# Nanobody variants against a Devosia DUF3572 domain-containing protein

The site on this DUF3572 domain-containing protein from Devosia posed a problem of mixed chemistry. Its helices and loops set alanines, a methionine and aromatic rings among acidic and basic side chains, so a binder had to cover nonpolar surface while accommodating nearby charges. All structures and outcomes were computed rather than measured, with each effect drawn from a comparison of predicted interfaces.

Target sequence: MPKTLELTSRSLGDLCLHQLAENPAQLAEFMTMTGYSPDALRRAAGGDGLDRGLIDYFAANEALLLTLCANNSFKPDDFMRVWARLNPAG

Starting nanobody: QLQLVESGGGLVQAGGSLRLSCTASGSTAVMGWFRQGPGKEREFVAVIILATGTIYYVDSVKGRFTISRDNAKNTLYLQMNSLKSEDTAVYYCAAKINVFDRDWYWGKGTRVTVSS

Co-folded model of the target and the binder:
């Protein structure tokens, strides 16, 4: 079923976290690079702060971004449009 | 404190080209361009994530504008081709030192005027 909902920071953050949760090496690297512990991730899940951190992390890691896009049937431009909304002029 | 200095703005006829430059005083993780047209809010134009070379353009400039970088000079370029009157704006260089930063550092802007 194609996705009919526009990507939001909330939905994109969920997709990013789901991908990391399915891939232990990717999750471990994310935690190392960002300093999140497993407990901190559980507490932060669904929140704006983690969503933004996940989106920024994926934007800076092309392999993760392309895998996310392929697995969820959207384009890198769709991802970066959300990224740009989260990084407005002011 | 990161400083950004833009240059290359000017007056150009519709259909013409300009190249903008922005030199950063230090390391950056993200660089990009915003613009503010008369009576409008500052809007996103293009960005590059420097670690990966990932580039994104707003739809209205895709295919006409090209972002590029000279890492040795800490300089970002915006090649603007097939210019239209709606491209008239002050163009601002913007940067983040870290990809996780919430706020942009801003240049003072360089004016581009596209005449009919």
């Amino acid at each position: 079923m194609p996705k009919t909902l526009e990507l939001t920071s909330r939905s994109l953050g969920d997709l990013c976290l789901h991908q990391l949760a399915e891939n232990p090496a990717q999750l471990a690297e994310f935690m190392t690079m960002t300093g999140y512990s497993p407990d901190a991730l559980r507490r932060a899940a669904g929140g704006d702060g983690l969503d933004r951190g996940l989106i920024d992390y994926f934007a800076a890691n092309e392999a993760l971004l392309l895998t996310l896009c392929a697995n969820n049937s959207f384009k890198p431009d769709d991802f970066m449009r959300v990224w740009a909304r989260l990084n407005p002029a002011g | 404190q990161l400083q950004l200095v833009e240059s290359g703005g000017g007056l150009v006829q519709a259909g013409g080209s300009l190249r903008l430059s922005c030199t950063a005083s230090g390391s950056t993780a993200v660089m990009g361009w915003f613009r503010q047209g008369p009576g409008k809010e500052r809007e996103f134009v293009a960005v590059i994530i420097l670690a990966t070379g990932t580039i994104y353009y707003v739809d209205s400039v895709k295919g006409r504008f090209t972002i590029s970088r000279d890492n040795a000079k800490n300089t970002l370029y915006l090649q603007m081709n097939s210019l239209k009157s709606e491209d008239t704006a002050v163009y601002y260089c913007a940067a983040k030192i870290n990809v996780f930063d919430r706020d942009w550092y801003w240049g003072k802007g360089t004016r581009v005027t596209v005449s009919s």

Residues were numbered sequentially along each chain, without an antibody numbering scheme. Every swap was made in the binder and judged against the working design, the best variant up to that step.

Step 1. The swaps p.Val47Ile and p.Val99Tyr sent computed binding sharply down. Binder Val47 had rested against target Trp83, and binder Val99 against target Asp56 and Ala60. The variant could not be placed reliably. Crowding by either larger side chain was a plausible cause, and the starting design was retained.

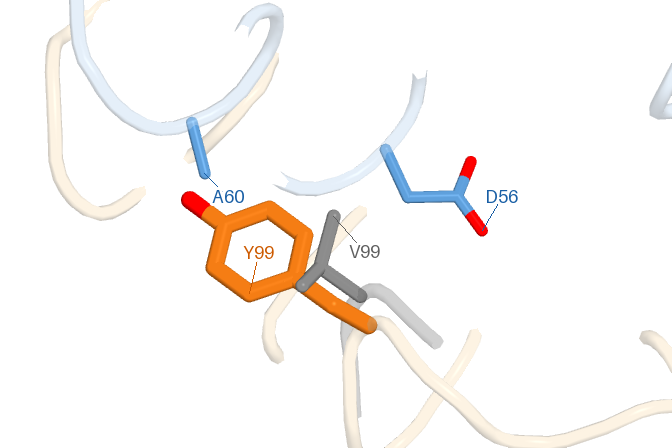
The swap p.Val99Tyr is overlaid on the earlier pose, with the old side chain gray, the new one orange and target Asp56 and Ala60 blue. These views use one predicted model apiece and draw its polar contacts as dashes; the text goes by what most predictions agree on, which may be fewer bonds.

Step 2. With p.Thr52Ser, predicted affinity rose greatly. Serine kept threonine's contacts with target Ala60 and Glu62 and added a hydrogen bond to the backbone of target Ala59, which binder Ile49 now also touched. Losing the methyl group probably let the hydroxyl approach the helix more closely. Ser52 entered the working design.

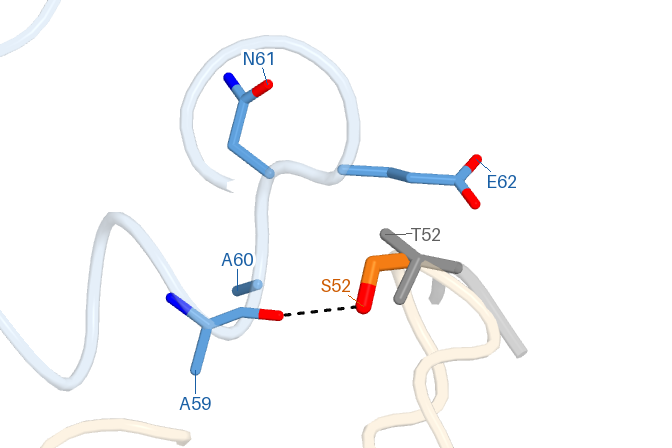
The swap p.Thr52Ser is shown with target Ala59, Ala60, Asn61 and Glu62.

Step 3. Together, p.Ile55Leu and p.Arg102Ala were predicted to weaken binding severely. Binder Ile55 had only grazed target Asp77, and binder Arg102 had sat near the like charge of target Arg52. Neither replacement held a steady contact. These small changes did not explain the loss, and the pair was dropped.

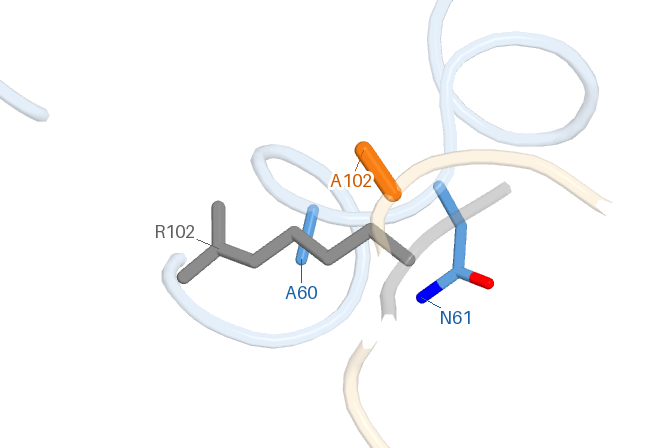
The swap p.Arg102Ala is shown with target Ala60 and Asn61, the old binder overlaid on the new pose.

Step 4. The variant carrying p.Ser52Asn and p.Val99Tyr was expected to be a much weaker binder. Binder Ser52 had hydrogen-bonded to target Ala59, and binder Val99 had lain against target Asp56 and Ala60, but no dependable pose now emerged. Tyr99 had appeared in both this loss and step 1, which made it suspect without isolating it.

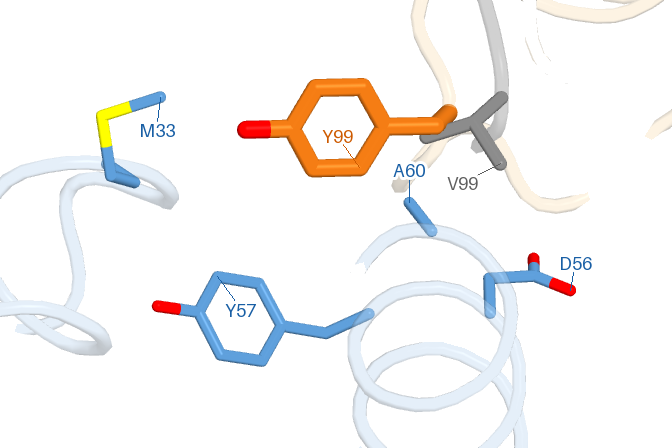
The swap p.Val99Tyr appears with target Met33, Asp56, Tyr57 and Ala60.

Step 5. After p.Val47Trp and p.Phe100Gln, predicted affinity fell steeply. Binder Val47 had touched target Trp83, while the ring of binder Phe100 had covered target Thr34, Gly53, Asp56 and Tyr57. The new arrangement was uncertain. Excess bulk at 47 or the loss of flat nonpolar surface at 100 could have been responsible.

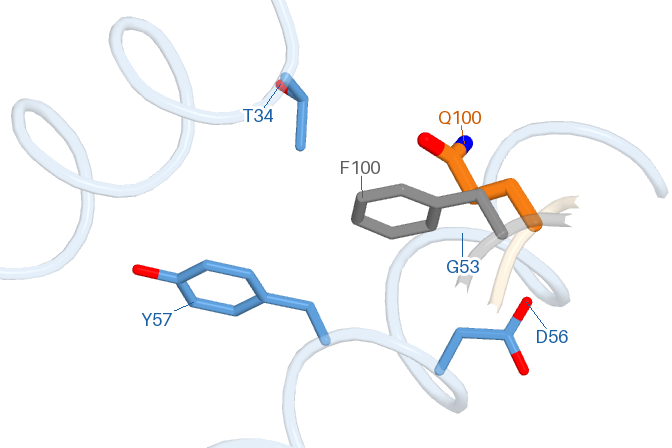
The swap p.Phe100Gln is laid onto the earlier pose beside target Thr34, Gly53, Asp56 and Tyr57.

Step 6. Combining p.Phe100Arg with p.Arg102Tyr drove computed binding far down. The swaps put a flexible cation where binder Phe100 had met target Gly53 and Tyr57, and removed the positive charge near target Arg52. No reliable complex resulted, so any relief of repulsion was apparently outweighed.

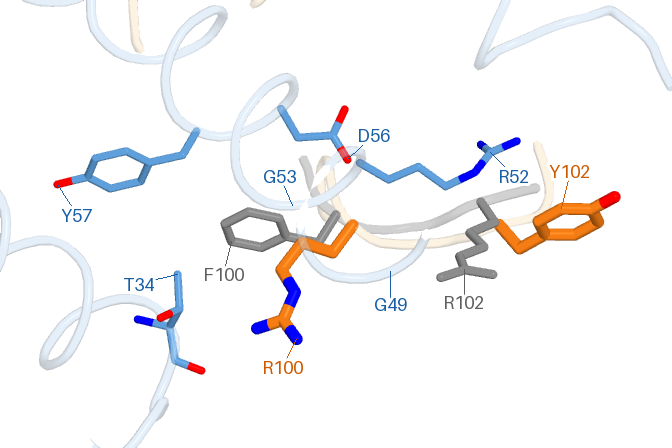
The swaps p.Phe100Arg and p.Arg102Tyr are laid onto the earlier pose near target Thr34, Arg52, Asp56 and Tyr57.

Step 7. The pair p.Ile49Tyr and p.Arg102Trp was predicted to weaken binding greatly. Binder Tyr49 kept isoleucine's contacts with target Ala59, Ala60 and Trp83 and hydrogen-bonded to that tryptophan, but lost target Met80. Binder Trp102 reached target Gly49 and Arg52. The nanobody shifted, gaining some contacts elsewhere while its Val30 left target Trp83 and its Phe34 and Arg42 left target Ala89. The larger rings seemed to win local contacts at the expense of overall fit.

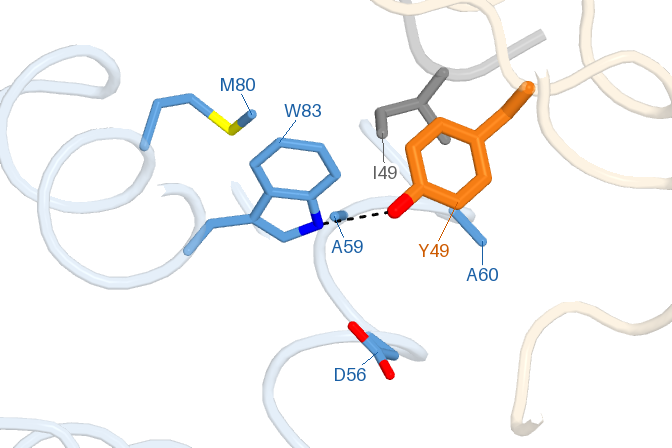
The swap p.Ile49Tyr is shown among target Ala59, Ala60, Met80 and Trp83.

Step 8. On its own, p.Ser52Phe caused a large fall in predicted affinity. Serine had fitted against target Ala60 and Glu62 while bonding to the target backbone, whereas the variant had no trustworthy placement. Phenylalanine lacked the hydroxyl and was probably too large for this spot.

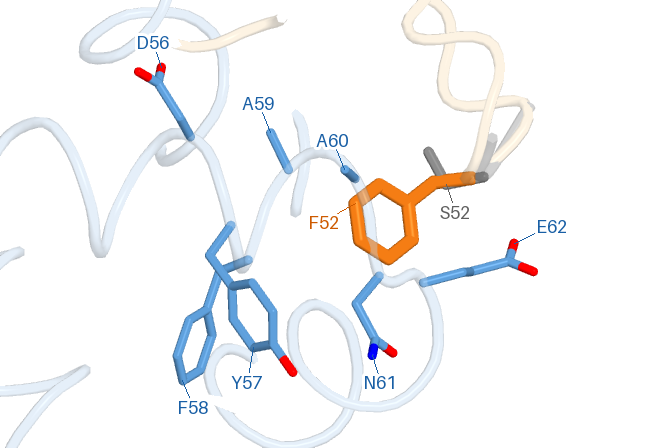
The swap p.Ser52Phe is overlaid on the earlier pose beside target Asp56 through Glu62.

Step 9. With p.Ser52Asp, computed binding went down heavily, and the pose was unresolved. Aspartate, although far smaller than phenylalanine, could not donate serine's hydrogen bond to target Ala59, and target Glu62 may have repelled it. The working design kept Ser52.

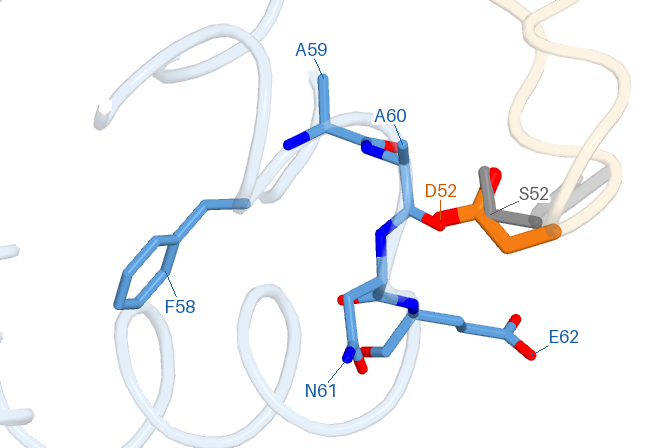
The swap p.Ser52Asp is overlaid on the earlier pose beside target Phe58 through Glu62.

Step 10. The p.Val30Arg variant was expected to be a far weaker binder. Binder Val30 had been part of the nonpolar cluster around target Trp83, and with arginine the complex could not be modelled with confidence. A long, charged side chain presumably suited that cluster poorly.

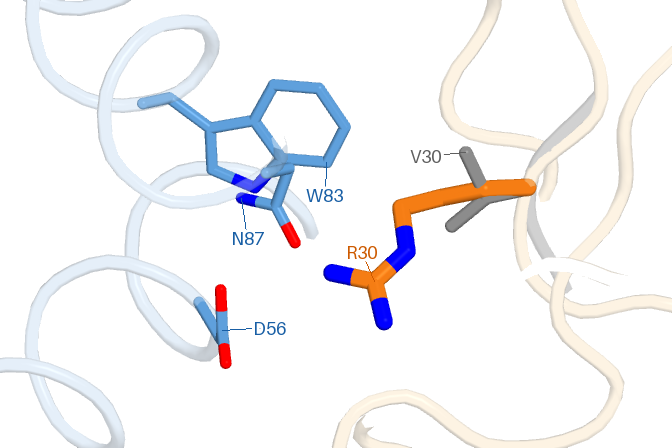
The swap p.Val30Arg is laid onto the earlier pose with target Asp56, Trp83 and Asn87.

Step 11. Jointly, p.Thr54Phe and p.Val99Ile were predicted to strengthen binding. Binder Thr54 had touched only target Met80, whereas phenylalanine also reached target Glu62, Leu65, Leu66 and Pro76, a largely nonpolar patch. Binder Ile99 retained valine's contacts with target Asp56 and Ala60, and binder Phe44 and Lys96 settled against target Trp83. Greater nonpolar burial was a likely reason, although neither swap could be credited alone. Both joined the working design.

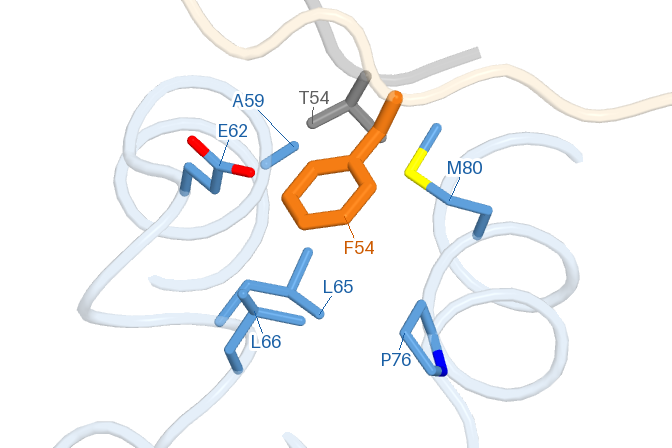
The swap p.Thr54Phe appears with target Glu62, Leu65, Leu66, Pro76 and Met80.

Step 12. The swap p.Phe54Val left predicted affinity about level. Valine held target Leu65 and Met80 but gave up the rest of the patch, and binder Phe44 lost target Trp83. The ring's longer reach therefore seemed dispensable, though Phe54 stayed in the working design.

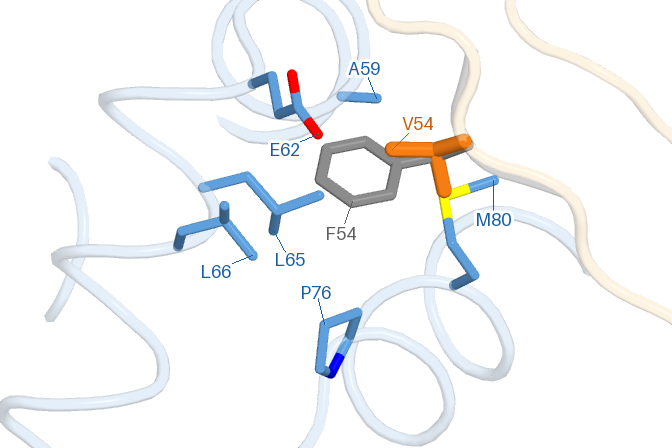
The swap p.Phe54Val is shown with target Glu62, Leu65, Leu66, Pro76 and Met80.

Step 13. With p.Ile49Met, computed binding was essentially unchanged. Methionine met the same target residues as isoleucine: Ala59, Ala60, Met80 and Trp83. Elsewhere, binder Ser52 gained target Asn61 and binder Ile99 lost target Asp56. A flexible nonpolar chain apparently filled the space equally well, and Ile49 was retained.

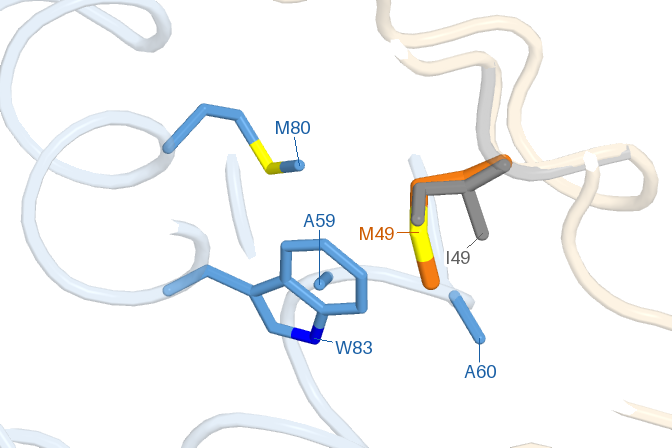
The swap p.Ile49Met appears among target Ala59, Ala60, Met80 and Trp83.

Step 14. Introducing p.Phe54Leu and p.Lys96Glu made predicted affinity fall sharply. Binder Leu54 touched only target Ala59 and Met80. Binder Lys96 had lain against target Trp83 and hydrogen-bonded to target Asn87, but glutamate scarcely reached either. Binder Trp104 traded its bond to the backbone of target Asn87 for another to the same residue, while binder Phe44 and Phe100 lost target Trp83 and Gly53, respectively. Neither swap was kept.

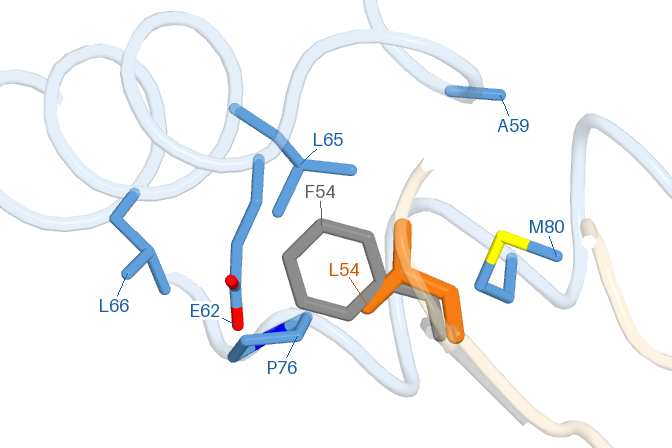
The swap p.Phe54Leu is shown with target Ala59, Leu65, Pro76 and Met80.

Step 15. The design with p.Ser52Leu and p.Asp101Glu was expected to be a much weaker binder. Binder Leu52 kept target Glu62 but lost target Ala60 and the hydrogen bond to target Ala59, and binder Phe44 and Ile49 came away from target Trp83. Binder residue 101 merely brushed target Asn87 before and after, so leucine was the likelier cause.

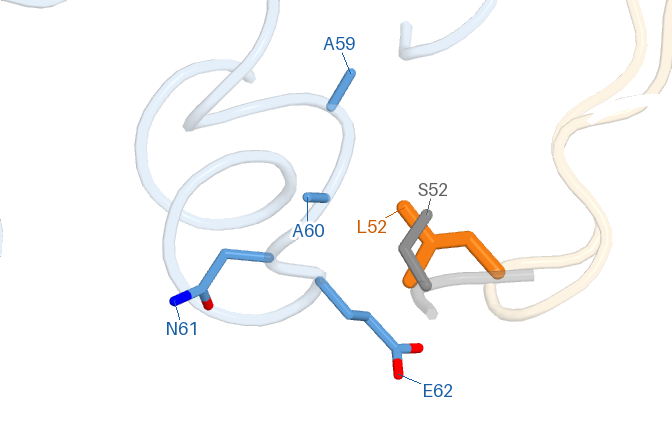
The swap p.Ser52Leu appears beside target Ala59, Ala60, Asn61 and Glu62.

Step 16. Made alone, p.Phe54Leu left computed binding about the same. Leucine contacted target Ala59, Leu65 and Met80 in place of the ring's broader patch, and binder Phe44 lost target Trp83. This pointed to p.Lys96Glu as the main liability in step 14, plausibly because the shorter, acidic chain could not replace lysine's packing and hydrogen bond. Phe54 was retained.

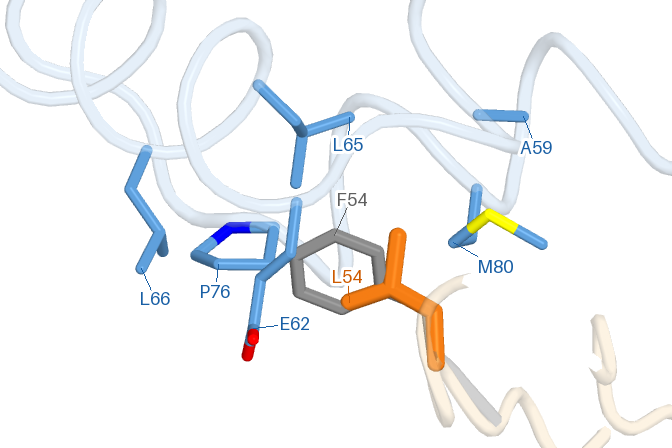
The swap p.Phe54Leu appears with target Ala59, Glu62, Leu65 and Met80.

The best design overall carried p.Thr52Ser, p.Thr54Phe and p.Val99Ile. Its interface was modelled with confidence, and its predicted affinity was far above that of the start.

Final nanobody: QLQLVESGGGLVQAGGSLRLSCTASGSTAVMGWFRQGPGKEREFVAVIILASGFIYYVDSVKGRFTISRDNAKNTLYLQMNSLKSEDTAVYYCAAKINIFDRDWYWGKGTRVTVSS

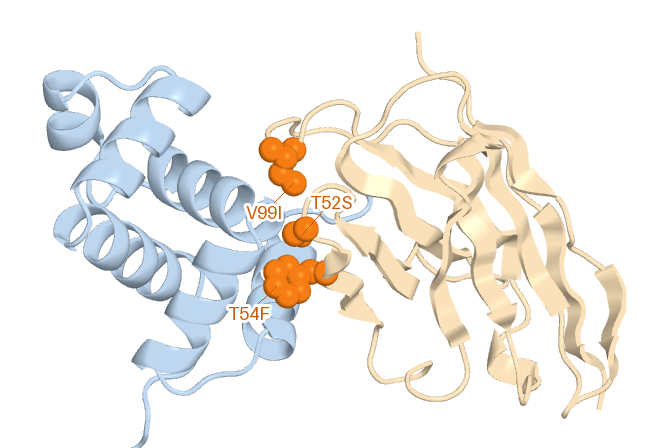
The final complex is shown with the target pale blue, the binder pale orange and the side chains that differ from the start as orange spheres.

The predictions favored a small hydrogen-bond donor, serine, at binder position 52, against the backbone of target Ala59. Around target Trp83 they favored nonpolar side chains of modest size, with binder Val30, Val47 and either isoleucine or methionine at 49. Phenylalanine, leucine and valine served about equally at binder position 54, facing target Leu65 and Met80, and lysine was preferred at 96, beside target Asn87. The best model also set binder Ile99 and Phe100 against the helix bearing target Asp56, bonded binder Trp104 to the target loop, and paired binder Asp59 and Lys62 with target Arg81 and Asp77, although none of these was tested alone.

The predictions disfavored larger or acidic side chains at binder position 52, arginine at 30 and glutamate at 96. On the weaker evidence of paired swaps, they also disfavored large rings at 47, 49 or 99 and polar replacements for the ring at 100.